The target is an ATP-cone domain-containing protein from the DPANN group.

Target sequence: MTAIIKRSGKRQKFSKAKIKRAIEKAAQKGKVSKKERLKIAREISEGISKAFRRTRSVRASEVRRRILQRLETKSKASVRAWQQYDRKRRNKKRR

Starting minibinder sequence: SEIEEVERILRSENFAAHFRDFLQPQAIASFSDDDGDEDAEEAEEEAERILEADPSAEERAQRVYRRYLRRKLRRLRRRARRQ

In silico complex, binder last:
């Protein structure tokens, strides 16, 4: 029942499926093969879910940090792709 | 305005390009501390499921994105009237 907390205080439910999809998208942009990115997404999402199993709430950025730490050991290109999406999204909303 | 931007996208002759840019990972945004758009994440997921099941079904997947944009437009117009 872990909740993800946004800067505004809004709560979102923790979703292993969203973690998997986020990793798959970043890895796809990082040119990781489909077979490998599915494996990476499964392994990391399971590990992250276990790490927060007893946590009542966690900041969204902390979940991201933990995801990226694990993803970096598998594909630095995927981490760079993830960070590029963050920058693109931030720039679009900046003004 | 944000209303004008959404209206422009819905009318665009290059809607397919906007849809493909939309398919970039909305799930990644959910792990930002900034508020996410859960409707956008759901729409992206549905559109991708459609294309994964049938890569030739882009028109059907695009309809999911149009539905999301129309819902977003209704919310934005409702908010503007309360101002």
């Amino acid at each position: 029942m872990t909740a993800i907390i946004k800067r505004s205080g809004k709560r979102q439910k923790f979703s292993k499926a969203k973690i998997k999809r986020a990793i798959e998208k970043a890895a796809q942009k990082g040119k990781v093969s489909k077979k490998e990115r599915l494996k990476i997404a499964r392994e990391i999402s399971e590990g992250i879910s276990k790490a927060f199993r007893r946590t009542r709430s966690v900041r969204a950025s902390e979940v991201r940090r933990r995801i990226l730490q694990r993803l970096e050991t598998k594909s630095k290109a995927s981490v760079r792709a993830w960070q590029q999406y963050d920058r693109k999204r931030r720039n679009k909303k900046r003004r | 305005s944000e209303i004008e931007e959404v209206e422009r996208i819905l009318r665009s002759e290059n809607f397919a390009a906007h849809f493909r840019d939309f398919l970039q990972p909305q799930a990644i945004a959910s792990f930002s501390d900034d508020d996410g758009d859960e409707d956008a994440e759901e729409a992206e997921e549905e559109a991708e499921r459609i294309l994964e099941a049938d890569p030739s079904a882009e028109e059907r997947a695009q309809r999911v994105y149009r539905r999301y944009l129309r819902r977003k437009l209704r919310r934005l117009r409702r908010r503007a009237r309360r101002q």

Every structure and outcome below was computed, not measured in an assay.

## Step 1: I28M

The I28M variant was predicted to engage the target about as strongly as the starting design. Ile28, in the binder's second helix, lay against target Ala22, Trp82 and Tyr85. The longer methionine also reached target Ala26 and Lys29, without evident benefit, so isoleucine stayed.

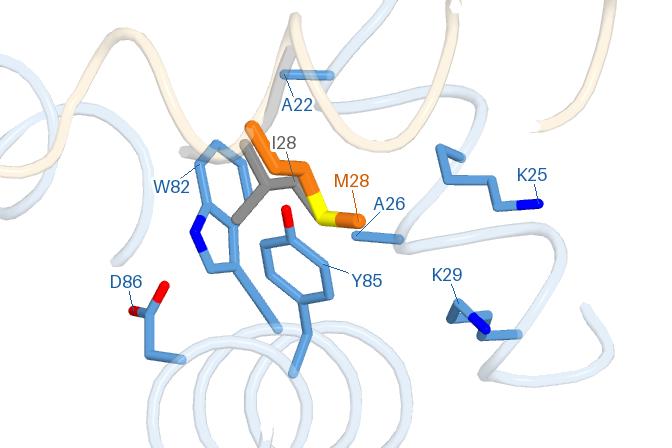
I28M near target Ala22, Trp82 and Tyr85, with the old side chain gray, the new one orange and target residues blue. In every panel, a dashed line is a polar contact in that particular model; some don't hold up in repeat predictions, and the text doesn't count them.

## Step 2: F31W and D34E

F31W with D34E seemed to help predicted binding. Binder Phe31, ending helix 2, occupied a largely hydrophobic pocket around target Ile19, Val63 and Trp82. Tryptophan traded target Ala22 and Ile67 for Ile4 and Ala60, perhaps filling the space better. In the following loop, Glu34 paired with target Lys93 in place of Lys6 and Arg7. Both mutations were carried forward, their separate effects unresolved.

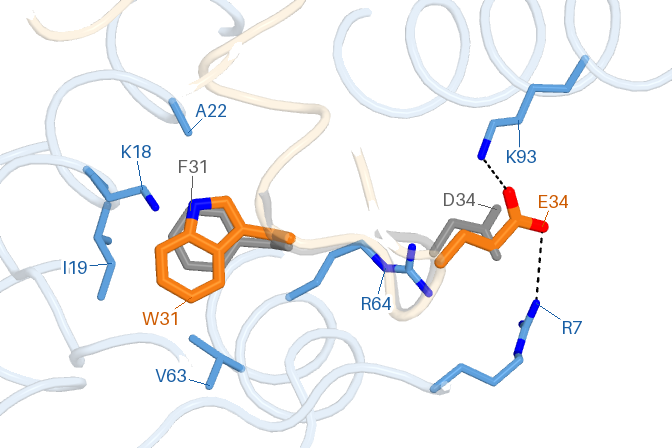
F31W and D34E with target Arg7, Ile19, Val63 and Lys93.

## Step 3: I28M and W31F

I28M with W31F raised a flag for a possible loss of predicted affinity. Met28 exchanged target Ala26 for Lys25, while Phe31 remained in the pocket. Since I28M alone had been neutral earlier, the smaller ring was the likelier cause. Neither mutation was kept.

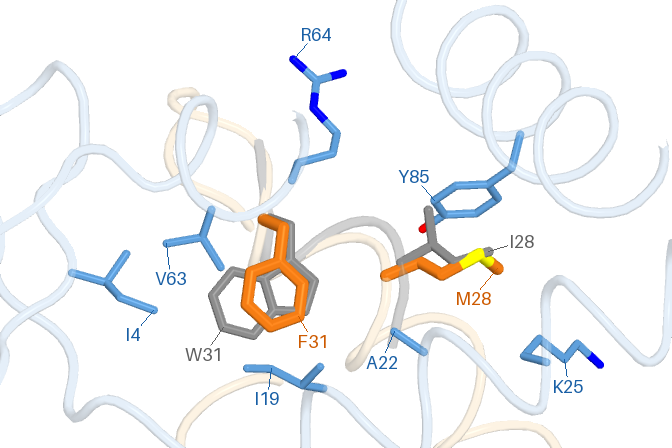
W31F and I28M with target Ile19, Ala22, Val63 and Tyr85.

## Step 4: I28Y

The I28Y variant was modelled as a far worse binder than the best design so far and was dropped. It could not be placed reliably on the target. Tyrosine may have been too bulky for isoleucine's niche among target Ala22, Ala26, Trp82 and Tyr85.

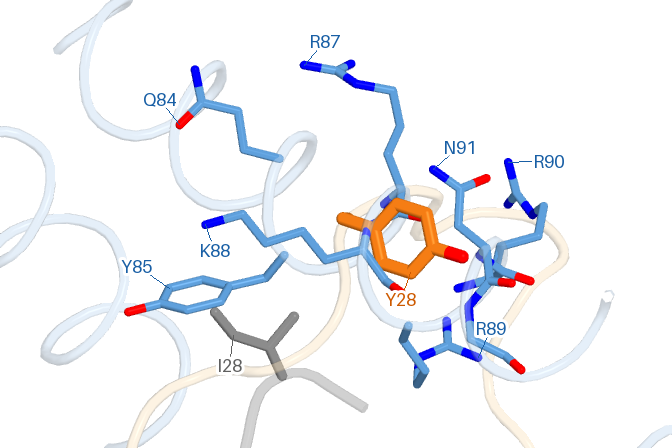
I28Y laid onto the earlier design's pose, with target Tyr85, Lys88 and Arg89.

## Step 5: P25I

The computed effect of P25I on binding was strongly favorable. Binder Pro25, in helix 2, had touched target Tyr85, whereas isoleucine rested against target Lys88 and Arg89. Binder Asp21 also gained bonds to target Tyr85 and Lys88. Replacing proline may have let the helix settle better while supplying a larger nonpolar side chain. Ile25 was carried forward.

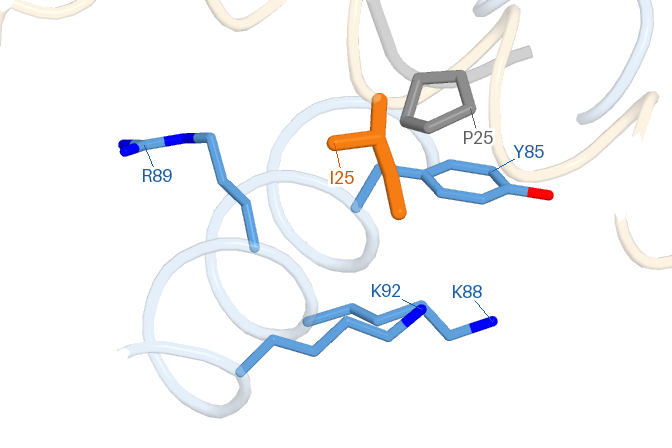
P25I with target Tyr85, Lys88 and Arg89.

## Step 6: A27Q and D33L

A27Q with D33L seemed to hurt predicted binding badly, and the pair was discarded. No dependable pose emerged. Binder Ala27 had sat against target Arg21 and Ala22, while loop residue Asp33 had formed a salt bridge with target Arg59 and hydrogen bonds with Arg7, Ala60 and Ser61. Crowding at 27, lost polar bonds at 33, or both could have been responsible.

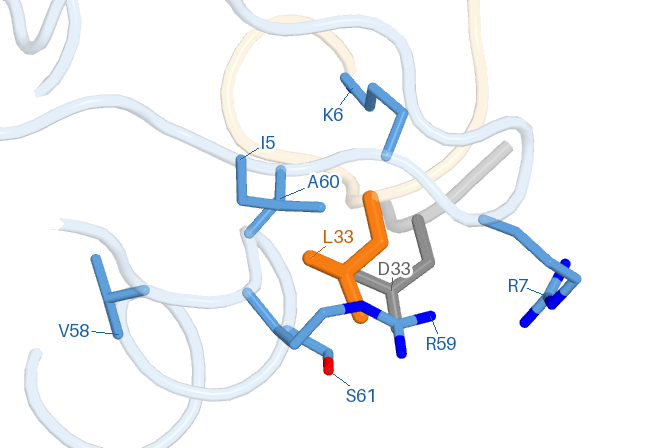
D33L laid onto the earlier design's pose, with target Arg7, Arg59, Ala60 and Ser61.

## Step 7: E34D and E44K

E34D with E44K signalled a possible drop in predicted affinity. The shorter Asp34 lost salt bridges to target Arg89 and Lys93. In binder helix 3, Lys44 gave up glutamate's bridge to target Arg21 and brought a positive charge near target Lys18, where repulsion was plausible. The pair was rejected.

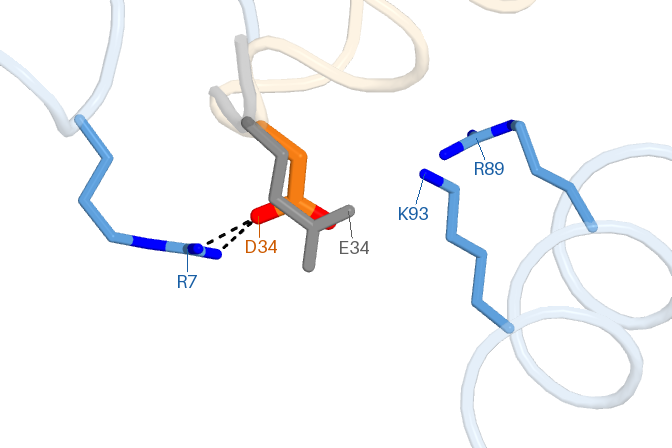
E34D with target Arg7, Arg89 and Lys93.

## Step 8: S32M and E48M

The variant with S32M and E48M was predicted to be about as good a binder as the best design so far. Met32, in the loop, retained the backbone hydrogen bond to target Lys6 and added contact with Asp86, Arg89 and Arg90. Met48, in helix 3, lost a salt bridge to target Lys25. These changes may have cancelled or mattered little, and neither was adopted.

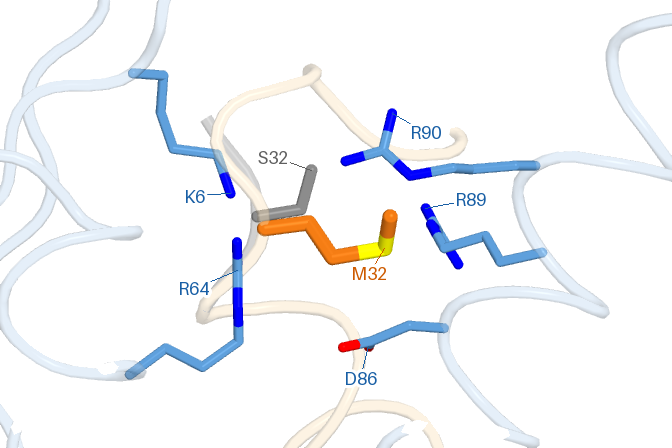
S32M with target Lys6, Asp86, Arg89 and Arg90.

## Step 9: D33Y and E48T

The computed effect of D33Y with E48T on binding was roughly null. Tyr33 still leaned on target Arg7 and Ser61 but lost aspartate's polar network, suggesting that the network was not indispensable. Thr48 hydrogen-bonded to target Arg21, and the bridge to Lys25 disappeared. The best design so far was unchanged.

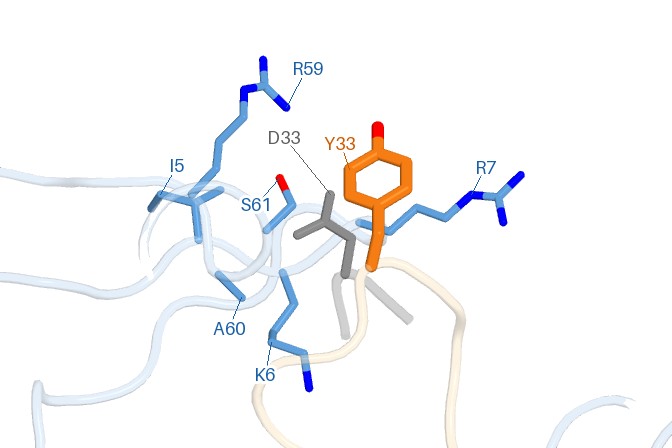
D33Y with target Arg7, Arg59, Ala60 and Ser61.

## Step 10: E34D and Y65F

With E34D and Y65F, the binder was predicted to engage the target more strongly than the best design so far did. Asp34 paired with target Arg7 instead of Arg89 and Lys93. Binder position 65, in helix 4, made no lasting target contact before or after. The contacts did not readily explain the gain. Both mutations were carried forward.

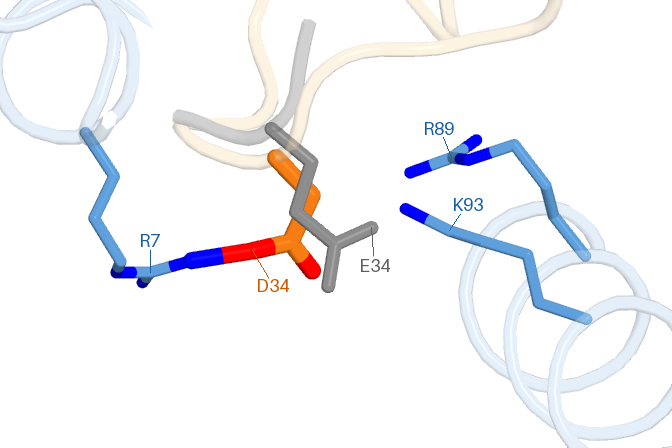
E34D beside target Arg7, Arg89 and Lys93.

## Step 11: W31V and S32M

W31V with S32M appeared to damage predicted binding severely. Binder Trp31 had touched target Ile4, Lys18, Ile19, Val63, Arg64, Ile67 and Trp82, but valine reached only Trp82. Met32 behaved much as in the neutral step 8, so the underfilled pocket was the likelier cause. The pair was dropped.

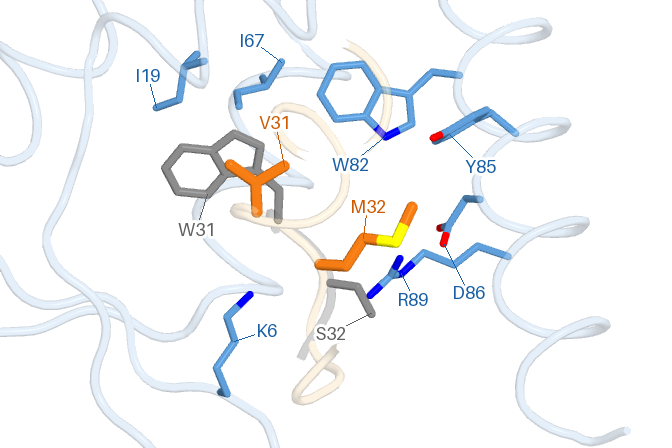
W31V and S32M with target Ile19, Ile67, Trp82 and Arg89.

## Step 12: E44P

E44P was flagged for a possible loss of modelled affinity and was not kept. Binder Glu44 had rested against target Lys18, while proline found no consistent partner. Lacking a backbone amide hydrogen, proline may also have disturbed helix 3, where Glu52 lost its salt bridge to target Lys13.

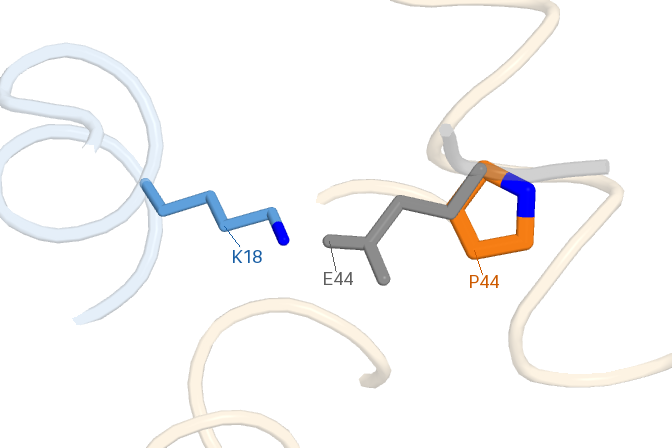
E44P with target Lys18.

## Step 13: E41W and E48Y

The variant with E41W and E48Y was predicted to be a much worse binder than the best design so far. In helix 3, Trp41 touched target Gln12 instead of pairing with Lys10. Tyr48 still met target Arg21, but lost that salt bridge and the contacts with Ser15 and Lys18. Two bulky, uncharged rings probably suited this basic surface poorly, and both were rejected.

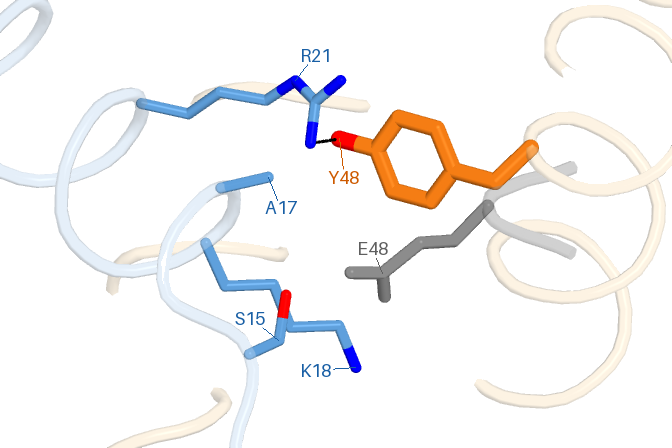
E48Y with target Ser15, Lys18 and Arg21.

## Step 14: I25D and W31F

The computed effect of I25D with W31F on binding was unfavorable. Asp25 formed a salt bridge with target Lys25, and Phe31 retained tryptophan's pocket neighbors, so the contacts offered no clear explanation. The result echoed step 3, although aspartate, a poor helix former, might have contributed. Neither mutation was retained.

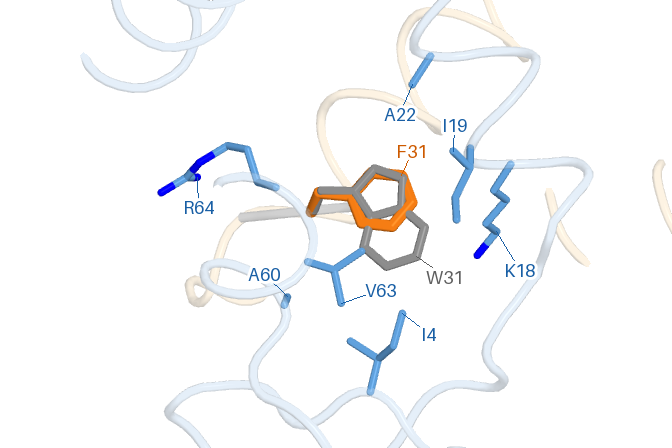
W31F with target Ile4, Ile19, Val63 and Arg64.

## Step 15: I25G and E44A

With I25G and E44A, the binder was expected to engage the target less strongly than the best design so far did. Gly25 lost target Lys25 and only grazed Tyr85, while Ala44 no longer reached target Lys18. Reduced packing or glycine's flexibility could have explained the decline, and the pair was set aside.

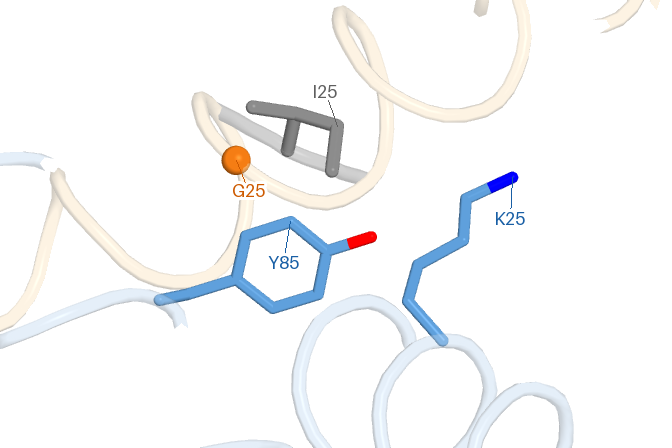
I25G with target Lys25 and Tyr85.

## Step 16: I28N

I28N seemed to hurt predicted binding greatly. Asparagine hydrogen-bonded to target Asp86 and the backbone of Trp82, but lost isoleucine's packing against target Ala22, Lys25 and Tyr85. Polar bonds apparently could not replace that nonpolar fit, so Ile28 stayed.

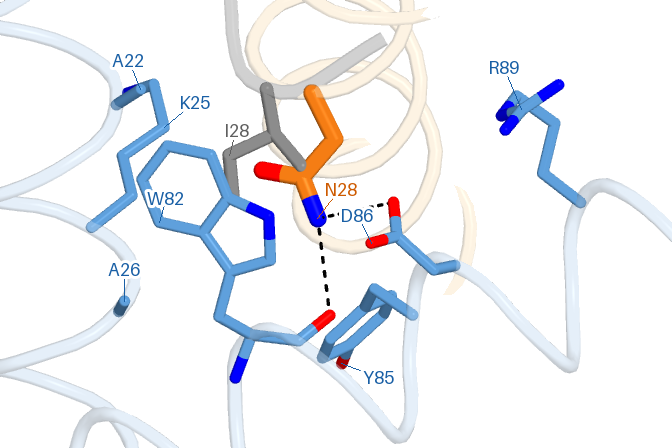
I28N with target Ala22, Trp82, Tyr85 and Asp86.

## Step 17: D34S and E45D

D34S with E45D pointed to a possible loss of predicted affinity. Ser34 gave up the salt bridge to target Arg7, and neighboring binder Asp33 lost some contact with target Arg7 and Ala60. In helix 3, Glu45 had only brushed target Gln12, whereas Asp45 paired with Lys18. That bridge perhaps failed to offset a looser loop, and neither mutation was kept.

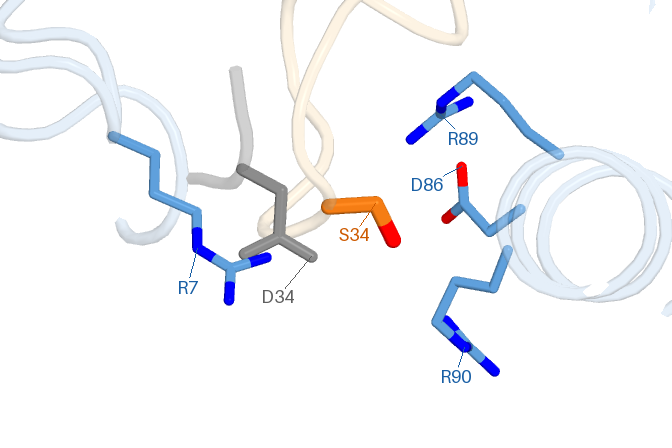
D34S with target Arg7 and Arg89, the old binder laid onto the new pose.

## What the target wanted

The best design overall came from step 10. It carried P25I, F31W and Y65F, with position 34 back at aspartate. It was predicted to bind far better than the starting design, through a confidently modelled interface.

Final sequence: SEIEEVERILRSENFAAHFRDFLQIQAIASWSDDDGDEDAEEAEEEAERILEADPSAEERAQRVFRRYLRRKLRRLRRRARRQ

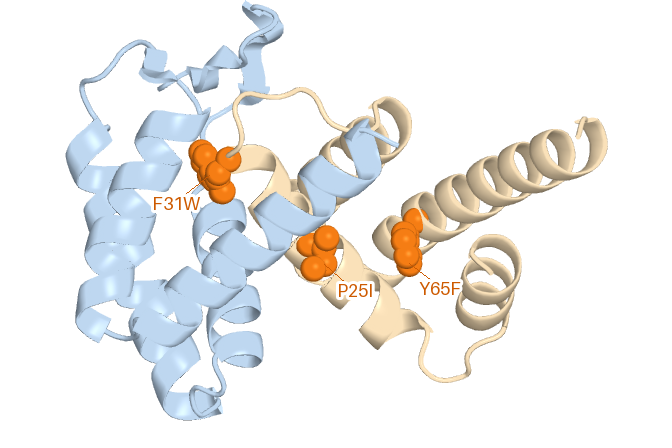
The final complex, with the target pale blue, the binder pale orange and side chains that differ from the start as orange spheres.

The predictions favored a hydrophobic anchor on binder helix 2. Tryptophan did best at position 31, in the pocket lined by target Ile19, Val63 and Trp82, although it was never changed alone. Position 28 accepted isoleucine or methionine against target Trp82 and Tyr85, and isoleucine at 25 gave the clearest single gain.

Around this anchor, the predictions generally favored acidic binder residues facing the target's lysines and arginines: aspartate or glutamate at 34, and glutamates at 41, 44 and 48. That evidence came mostly from paired mutations, and binder positions 32, 33 and 48 tolerated some replacements. Phe65 had no evident interface role.

The predictions argued against tyrosine or asparagine at 28 and proline at 25 or 44. With less certainty, they also disfavored a smaller side chain at 31, glycine or aspartate at 25, lysine at 44, the pairing of Gln27 with Leu33, and aromatic rings at both 41 and 48.